Designing a nanobody against a Nocardia STAS domain-containing protein

Target sequence: MSTVSLAHSHIANEMPGRRSRCTPNGNGRRTAGTGSTDCLIIAVTGELDMNGLPAFRTALSVAVDAAPPTVIVDLRHTRFLSVRNAVVLLDAVQRATRRGVGILVPNAPPAVERVLDVTGVRTLVHREPDPSSS

Starting nanobody sequence: DVQLVESGGGLVQPGGSLRLSCAASESIANTFAMAWYRQGPGEQRELVAVILSSGRAGYADSVKGRFTISRDNAKNMVYLLMSNLRPEDTAVYYCNRANEGPWGQGTQVTVSS

This is the structural model for those sequences.
């Protein structure tokens, strides 16, 4: 019997004196002397339905309030995303924009991407950092 | 591995206050984020607050305006000042380098008349 689980906030920290770019797996790439690697990561696995709504809302609220340069919402292992949770994400993205917080949502499975598209989230978020840019 | 030891819990009446402490075995000066979590009876562990190396903090809606997270990098301490406590705040409280390392034993907070 499978249980729907919502992963806890996954926050990537890097070695002292060197910083890595934030990535969905916590495998940051180092960049010299910038705050671009300072991020919070919210990772979701399985089916994010109404049972996961309180935890997802809390993780988003906490992360955006802390106002790191970037918050990663990693849905790459999410098999299902309810419209209610996508609306919660949309609200968080809009609030993050007003606070100057970047939201990065890596490309997710097609069913989840369709929900992000119909709710409007896709157009408001960054999708994947480019390791060659800087 | 950084070891984290929570303390400061106890029994308190509704409306009361407590300050929780989290002592780290190694420097936390370069740790980007420190967090408090809690787990109530029969519940999953939930995020309560986070504080970044910059000093900025974020809070769960259920505790905003009542709880304050802080960190003292020189003493390797993280604190959670809890005010206006309610019975639903009853839980074991844990600190963690969000997503890093093993959990400590936590500190019990019980809010009861």
């Amino acid at each position: 019997m499978s249980t729907v689980s919502l992963a806890h906030s996954h926050i990537a920290n890097e070695m002292p004196g060197r910083r890595s770019r934030c990535t969905p797996n916590g495998n940051g790439r180092r960049t010299a002397g910038t705050g671009s690697t300072d991020c919070l990561i919210i990772a979701v696995t399985g089916e994010l339905d109404m049972n996961g709504l309180p935890a997802f809302r809390t993780a988003l609220s906490v992360a955006v309030d802390a106002a790191p340069p970037t918050v990663i919402v990693d849905l790459r292992h999410t098999r299902f995303l309810s419209v209610r949770n996508a609306v919660v994400l949309l609200d968080a993205v809009q609030r993050a924009t007003r606070r100057g917080v970047g939201i990065l949502v890596p490309n997710a499975p097609p069913a989840v991407e369709r929900v992000l598209d119909v709710t409007g989230v896709r157009t408001l978020v960054h999708r994947e950092p480019d390791p060659s840019s800087s | 591995d950084v070891q984290l030891v929570e303390s400061g819990g106890g029994l308190v009446q509704p409306g009361g206050s407590l300050r929780l402490s989290c002592a780290a075995s190694e420097s936390i000066a370069n740790t980007f984020a420190m967090a408090w979590y809690r787990q109530g009876p029969g519940e999953q562990r939930e995020l309560v607050a986070v504080i970044l190396s910059s000093g900025r903090a974020g809070y769960a809606d259920s505790v905003k305006g009542r709880f304050t997270i802080s960190r003292d990098n020189a003493k390797n301490m993280v604190y959670l000042l809890m005010s206006n406590l309610r019975p639903e705040d009853t839980a074991v409280y844990y600190c963690n380098r969000a997503n890093e390392g093993p959990w400590g034993q936590g500190t019990q907070v019980t809010v009861s008349s």

All structures and binding changes described here are computational predictions, not laboratory observations.

1. Problem: With Gly58Pro+Tyr59His in the binder's CDR2 (numbering runs sequentially along each chain), is binding tightened or loosened? Solution: Greatly loosened, the model predicts. Both original residues lightly touch target Val62 and Asp65, and the variant has no reliable bound structure. Proline may distort a backbone that suits glycine, but this round cannot separate the two changes. The starting design remains the baseline.

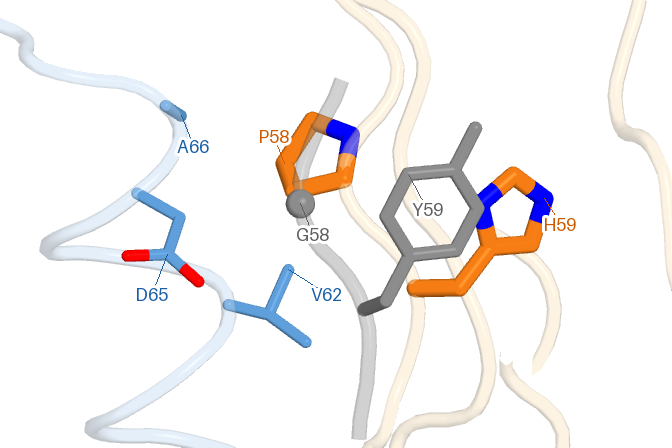
Gly58Pro+Tyr59His, with old side chains in gray, new ones in orange, and target Val62, Asp65 and Ala66 in blue. Throughout, dashed lines are the polar contacts of just the one model drawn; a bond that most other predictions lack is treated as absent in the text.

2. Problem: Suppose Phe32Lys+Gly58Leu is introduced. What happens to binding? Solution: It is predicted to weaken sharply. In the baseline, binder Phe32 in CDR1 rests against target Ile11, Asp38, Cys39, Leu40 and Pro68; the variant cannot be placed with confidence. Trading that ring for a charge may cost packing, and leucine may crowd the target helix. Either could be responsible, and neither is kept.

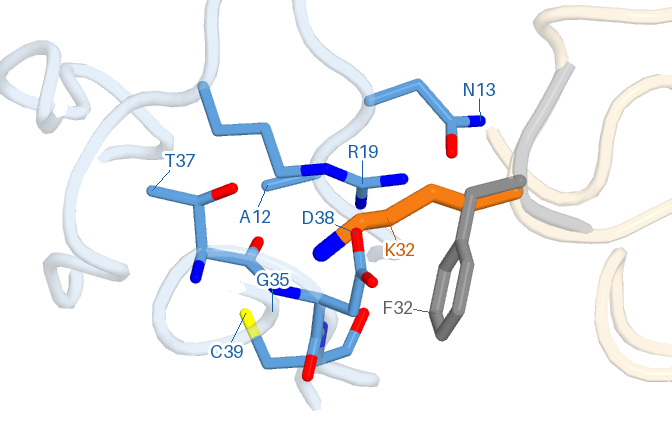
Phe32Lys laid onto the baseline pose, with target residues including Thr37, Asp38 and Cys39.

3. Problem: Say whether Leu52Ile raises binding. Solution: It does, according to the prediction. Both side chains at this CDR2 position pack against target Leu40, Ala66 and Pro68, so the contacts alone do not explain the gain. Isoleucine branches closer to the backbone and may fit this nonpolar patch more snugly. Leu52Ile enters the baseline.

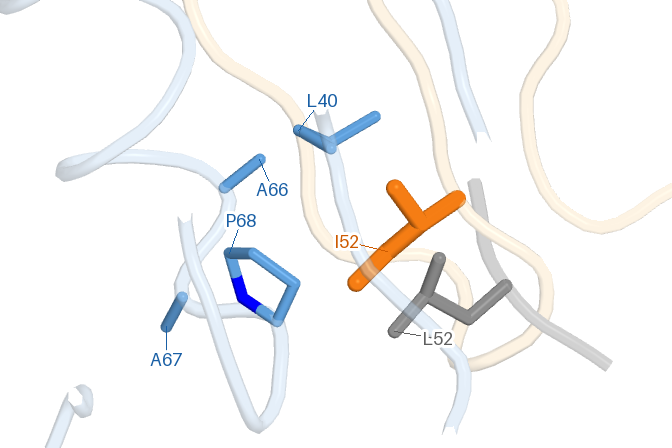
Leu52Ile beside target Leu40, Ala66, Ala67 and Pro68.

4. Problem: Good or bad for binding: Ile52Ser? Solution: Very bad, as modelled. Isoleucine's packing against target Leu40, Ala66 and Pro68 gives way to an uncertain binding mode. Serine is probably too small and polar to cover these hydrophobic residues. The baseline keeps Ile52.

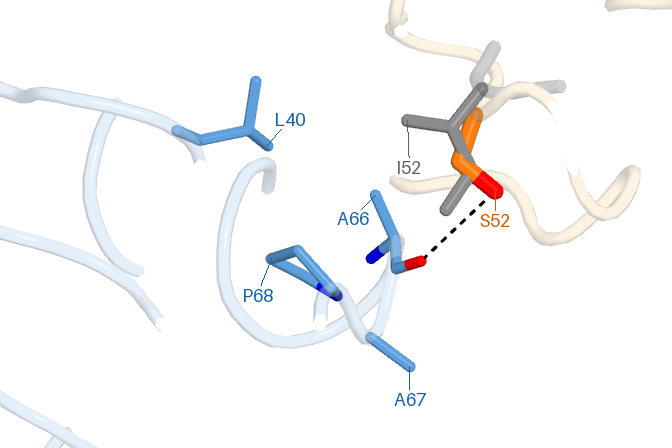
Ile52Ser beside target Leu40, Ala66, Ala67 and Pro68.

5. Problem: Before Gly58Asn goes on an order sheet, does it hurt binding? Solution: Yes, predicted binding suffers badly. The glycine grazes Val62, Asp65 and Ala66 on the target helix, whereas asparagine yields no convincing complex. Every variant replacing this glycine fares poorly, and here the change stands alone, suggesting that the helix leaves little room for a side chain. Glycine stays.

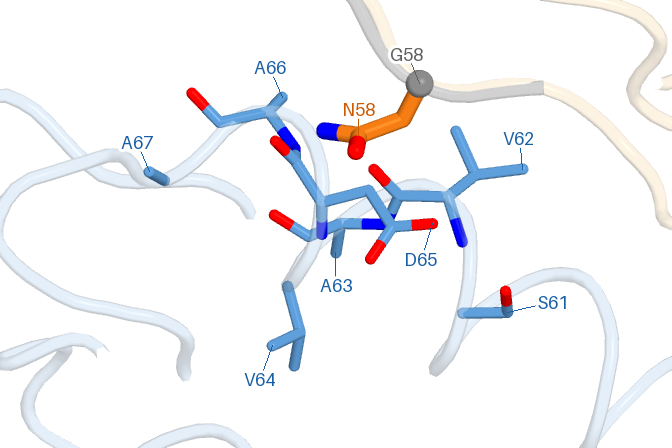
Gly58Asn laid onto the baseline pose, with target residues Ser61 through Ala67.

6. Problem: With Ala98Glu+Glu100Gly in CDR3, is binding tightened or loosened? Solution: Much loosened, by the look of the prediction. In the baseline, binder Ala98 sits against target Ala7, while binder Glu100 has no lasting contact; the variant has no dependable placement. A charge pressed against the target strand may be costly, or glycine may make the loop too flexible. The pair is discarded.

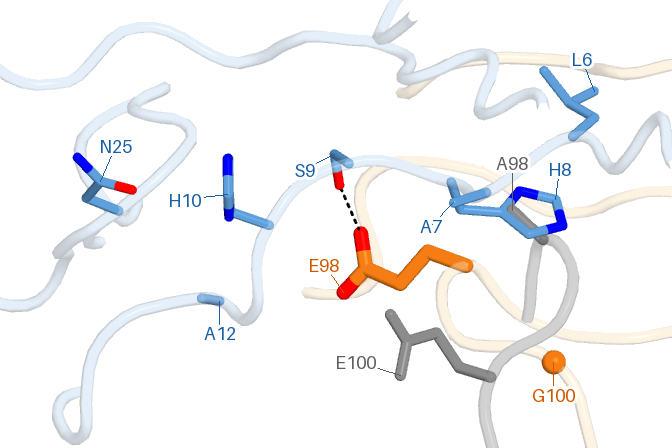
Ala98Glu+Glu100Gly with target residues including Leu6, Ala7 and His8.

7. Problem: Suppose Thr31Ala+Ala33Pro is introduced into CDR1. How does binding respond? Solution: It is expected to weaken. Binder position 31 shifts its light contact from target His8 to Ser36, and position 33 adds target Leu40 to its packing with His8. Elsewhere, binder Val50 gains target Leu40, while target Asp38 gains packing from binder Ile52 and a backbone hydrogen bond with binder Ser53. However, binder Phe32 loses target Asp38, Cys39 and Leu40, which may outweigh those gains. Neither change is carried forward.

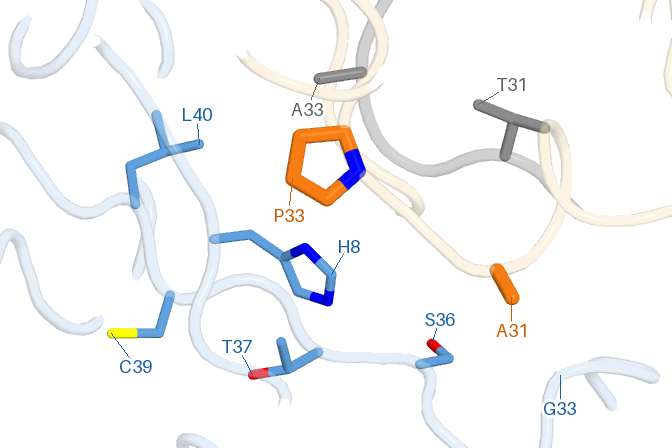
Thr31Ala+Ala33Pro with target residues including His8, Ser36 and Leu40.

8. Problem: Say whether Ile52Met raises binding. Solution: It doesn't; computed binding falls steeply. Methionine retains target Leu40 and Ala66 but misses Pro68. Binder Phe32 also loses target Pro68, and binder Ala98 loses target Ala7. Hydrophobicity alone seems insufficient here, with a compact, branched shape suiting the patch better than a flexible chain. The baseline stands.

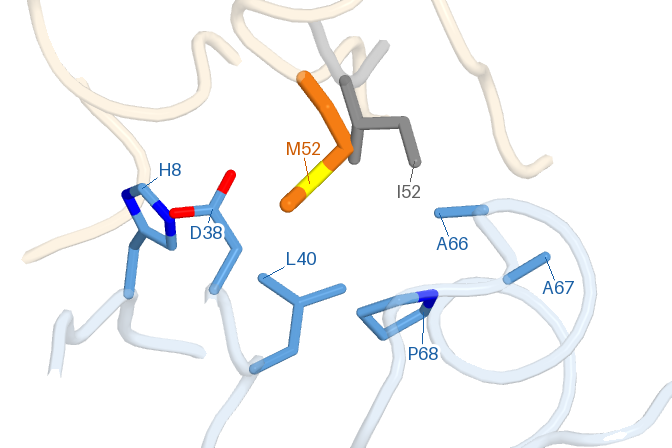
Ile52Met with target residues including Leu40, Ala66 and Pro68.

9. Problem: Good or bad for binding: Arg56Leu in CDR2? Solution: Neither, in the model. The baseline arginine hydrogen-bonds to the backbone of target Asp65 and leans on target Ala67, but lies near the target's positively charged Arg99. Leucine only brushes target Ala66 and Ala67. Relief from repulsion may offset the lost contacts. The binder keeps Arg56.

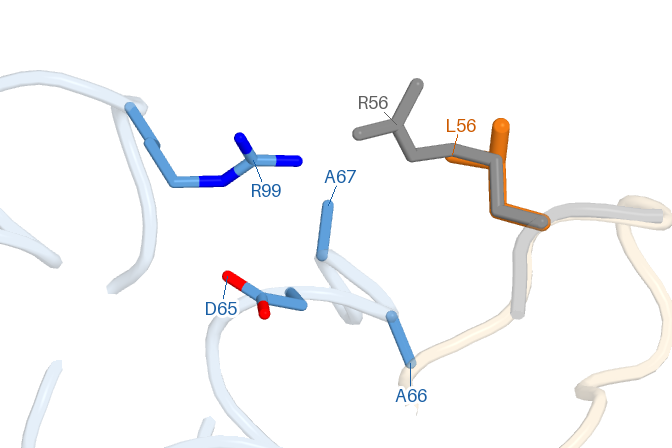
Arg56Leu with target Asp65, Ala66, Ala67 and Arg99.

10. Problem: Ala57Ile, in CDR2, is up for ordering. Does it hurt binding? Solution: Yes, modelled binding suffers severely. Alanine makes only glancing contact with target Asp65 and Ala66, and with isoleucine no trustworthy complex emerges. Such light contacts explain little, though extra bulk might disturb the backbone beside binder Gly58. The change is dropped.

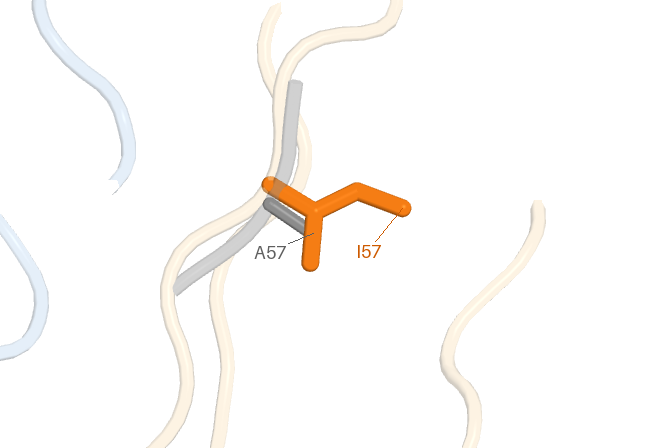
Ala57Ile, with no target residue close enough to be drawn.

11. Problem: With Ala57Thr, is binding tightened or loosened? Solution: Loosened in the prediction, though less than with isoleucine. Threonine skims target Asp65 and Ala66 just as alanine does, so the contacts offer no explanation. Both replacements are larger and branch near the backbone, which this position may tolerate poorly. Alanine stays.

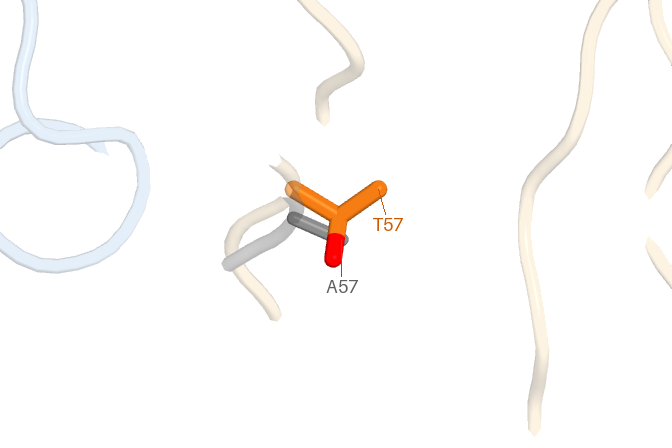
Ala57Thr, with no target residue near enough to appear.

12. Problem: Suppose the binder receives Ala98Met. What happens to binding? Solution: Little change is predicted. Where alanine meets only target Ala7, methionine lies along Leu6, Ala7 and His8 of that strand. Meanwhile binder Val50 loses its packing with target Leu6, so the longer side chain may simply redistribute contact. The baseline is unchanged.

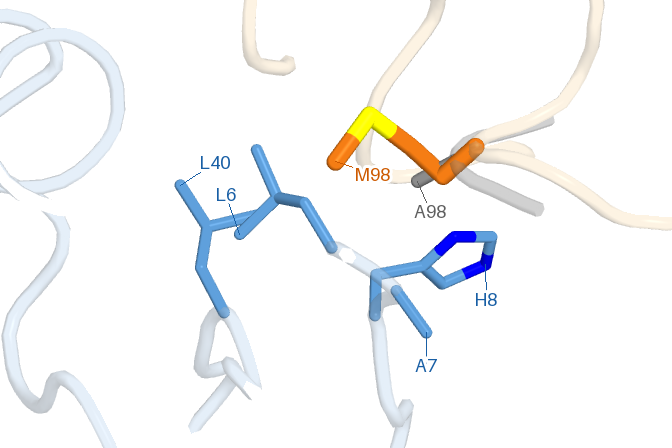
Ala98Met with target Leu6, Ala7, His8 and Leu40.

13. Problem: Say whether Val50Leu in CDR2 raises binding. Solution: It does, as computed. Valine packs against target Leu6 and Val62; leucine holds both and also reaches target Leu40. Its extra carbon plausibly fills hydrophobic space between the target's strands and helix. Val50Leu joins Leu52Ile in the baseline.

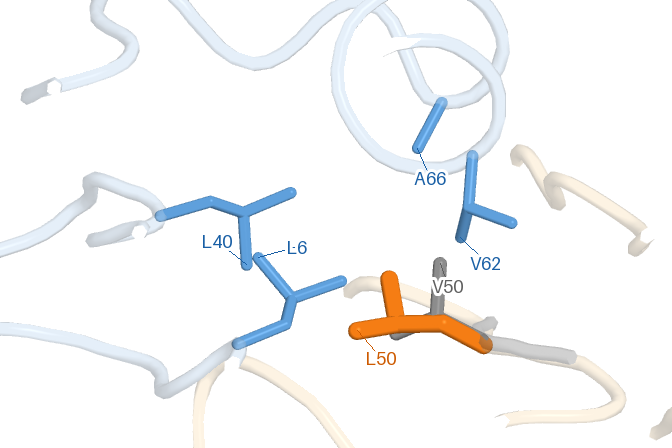
Val50Leu with target Leu6, Leu40, Val62 and Ala66.

14. Problem: Good or bad for binding: Leu50Phe? Solution: Very bad, the model indicates. Leucine nestles among target Leu6, Leu40 and Val62, but the phenylalanine variant has no well-defined bound position. A rigid aromatic ring probably overfills the space that leucine fits. The binder keeps Leu50.

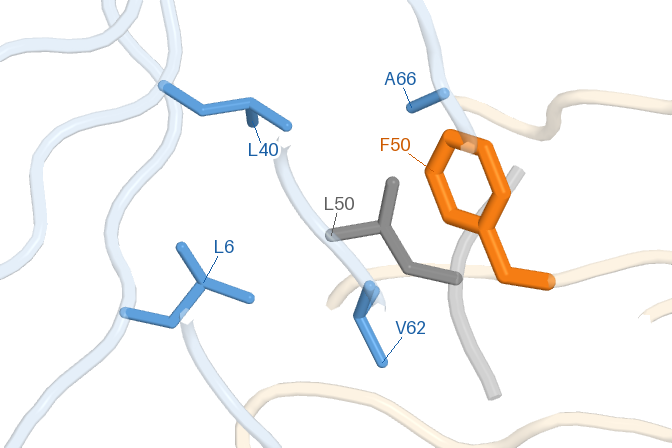
Leu50Phe with target Leu6, Leu40, Val62 and Ala66.

15. Problem: Before Tyr59Leu+Glu100Lys is ordered, does it hurt binding? Solution: No, it is predicted to help. Binder position 59 still grazes target Val62 and now also Asp65, while position 100 brushes target His8 before and after. The binder's framework Leu47 gains packing against target Thr58. A smaller residue at 59 may let the framework settle against the helix, or the charge reversal may help, but neither change is tested alone. Both are kept.

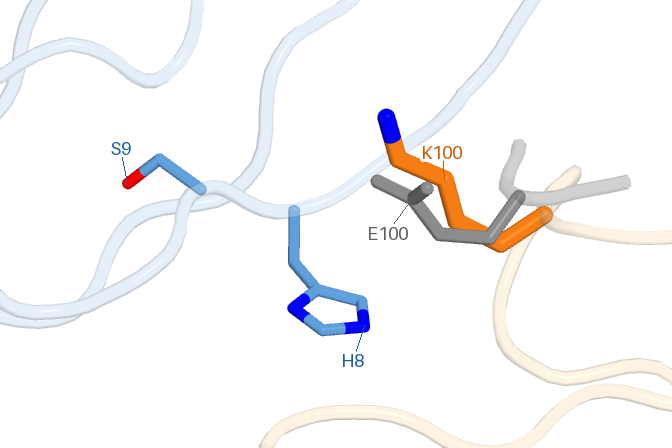
Glu100Lys beside target His8 and Ser9.

The best design overall carries Val50Leu+Leu52Ile+Tyr59Leu+Glu100Lys. Its predicted binding is far better than the starting nanobody's, and its interface is modelled with confidence.

Final sequence: DVQLVESGGGLVQPGGSLRLSCAASESIANTFAMAWYRQGPGEQRELVALIISSGRAGLADSVKGRFTISRDNAKNMVYLLMSNLRPEDTAVYYCNRANKGPWGQGTQVTVSS

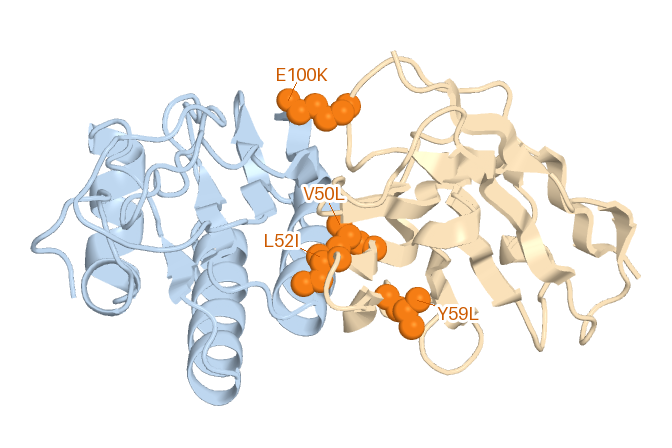
The whole final complex, with the target pale blue, the binder pale orange and side chains that differ from the start as orange spheres.

Against this target, the predictions favor closely fitted hydrophobic side chains. Leucine at binder position 50 covers target Leu6 and Leu40, and isoleucine at 52 covers target Leu40, Ala66 and Pro68. The ring of binder Phe32 spans target His8, Asp38, Cys39, Leu40 and Pro68, while binder Leu47 meets target Leu6, Thr58 and Val62.

Around that core, binder Ala33 and Ala98 rest against target His8 and Ala7 respectively, and binder Lys64 forms a salt bridge with target Asp65. Binder Arg56 hydrogen-bonds to the backbone of target Ala66 in the final model, although leucine serves about as well in its round. Binder Leu59 and Lys100 are favored as a pair.

The predictions also favor keeping the binder's Ala57 and Gly58 small. They argue against an aromatic ring at binder position 50 and a small polar or long flexible side chain at 52. Less certainly, since the evidence comes from paired changes, they discourage replacing or dislodging binder Phe32 and placing a negative charge at binder position 98.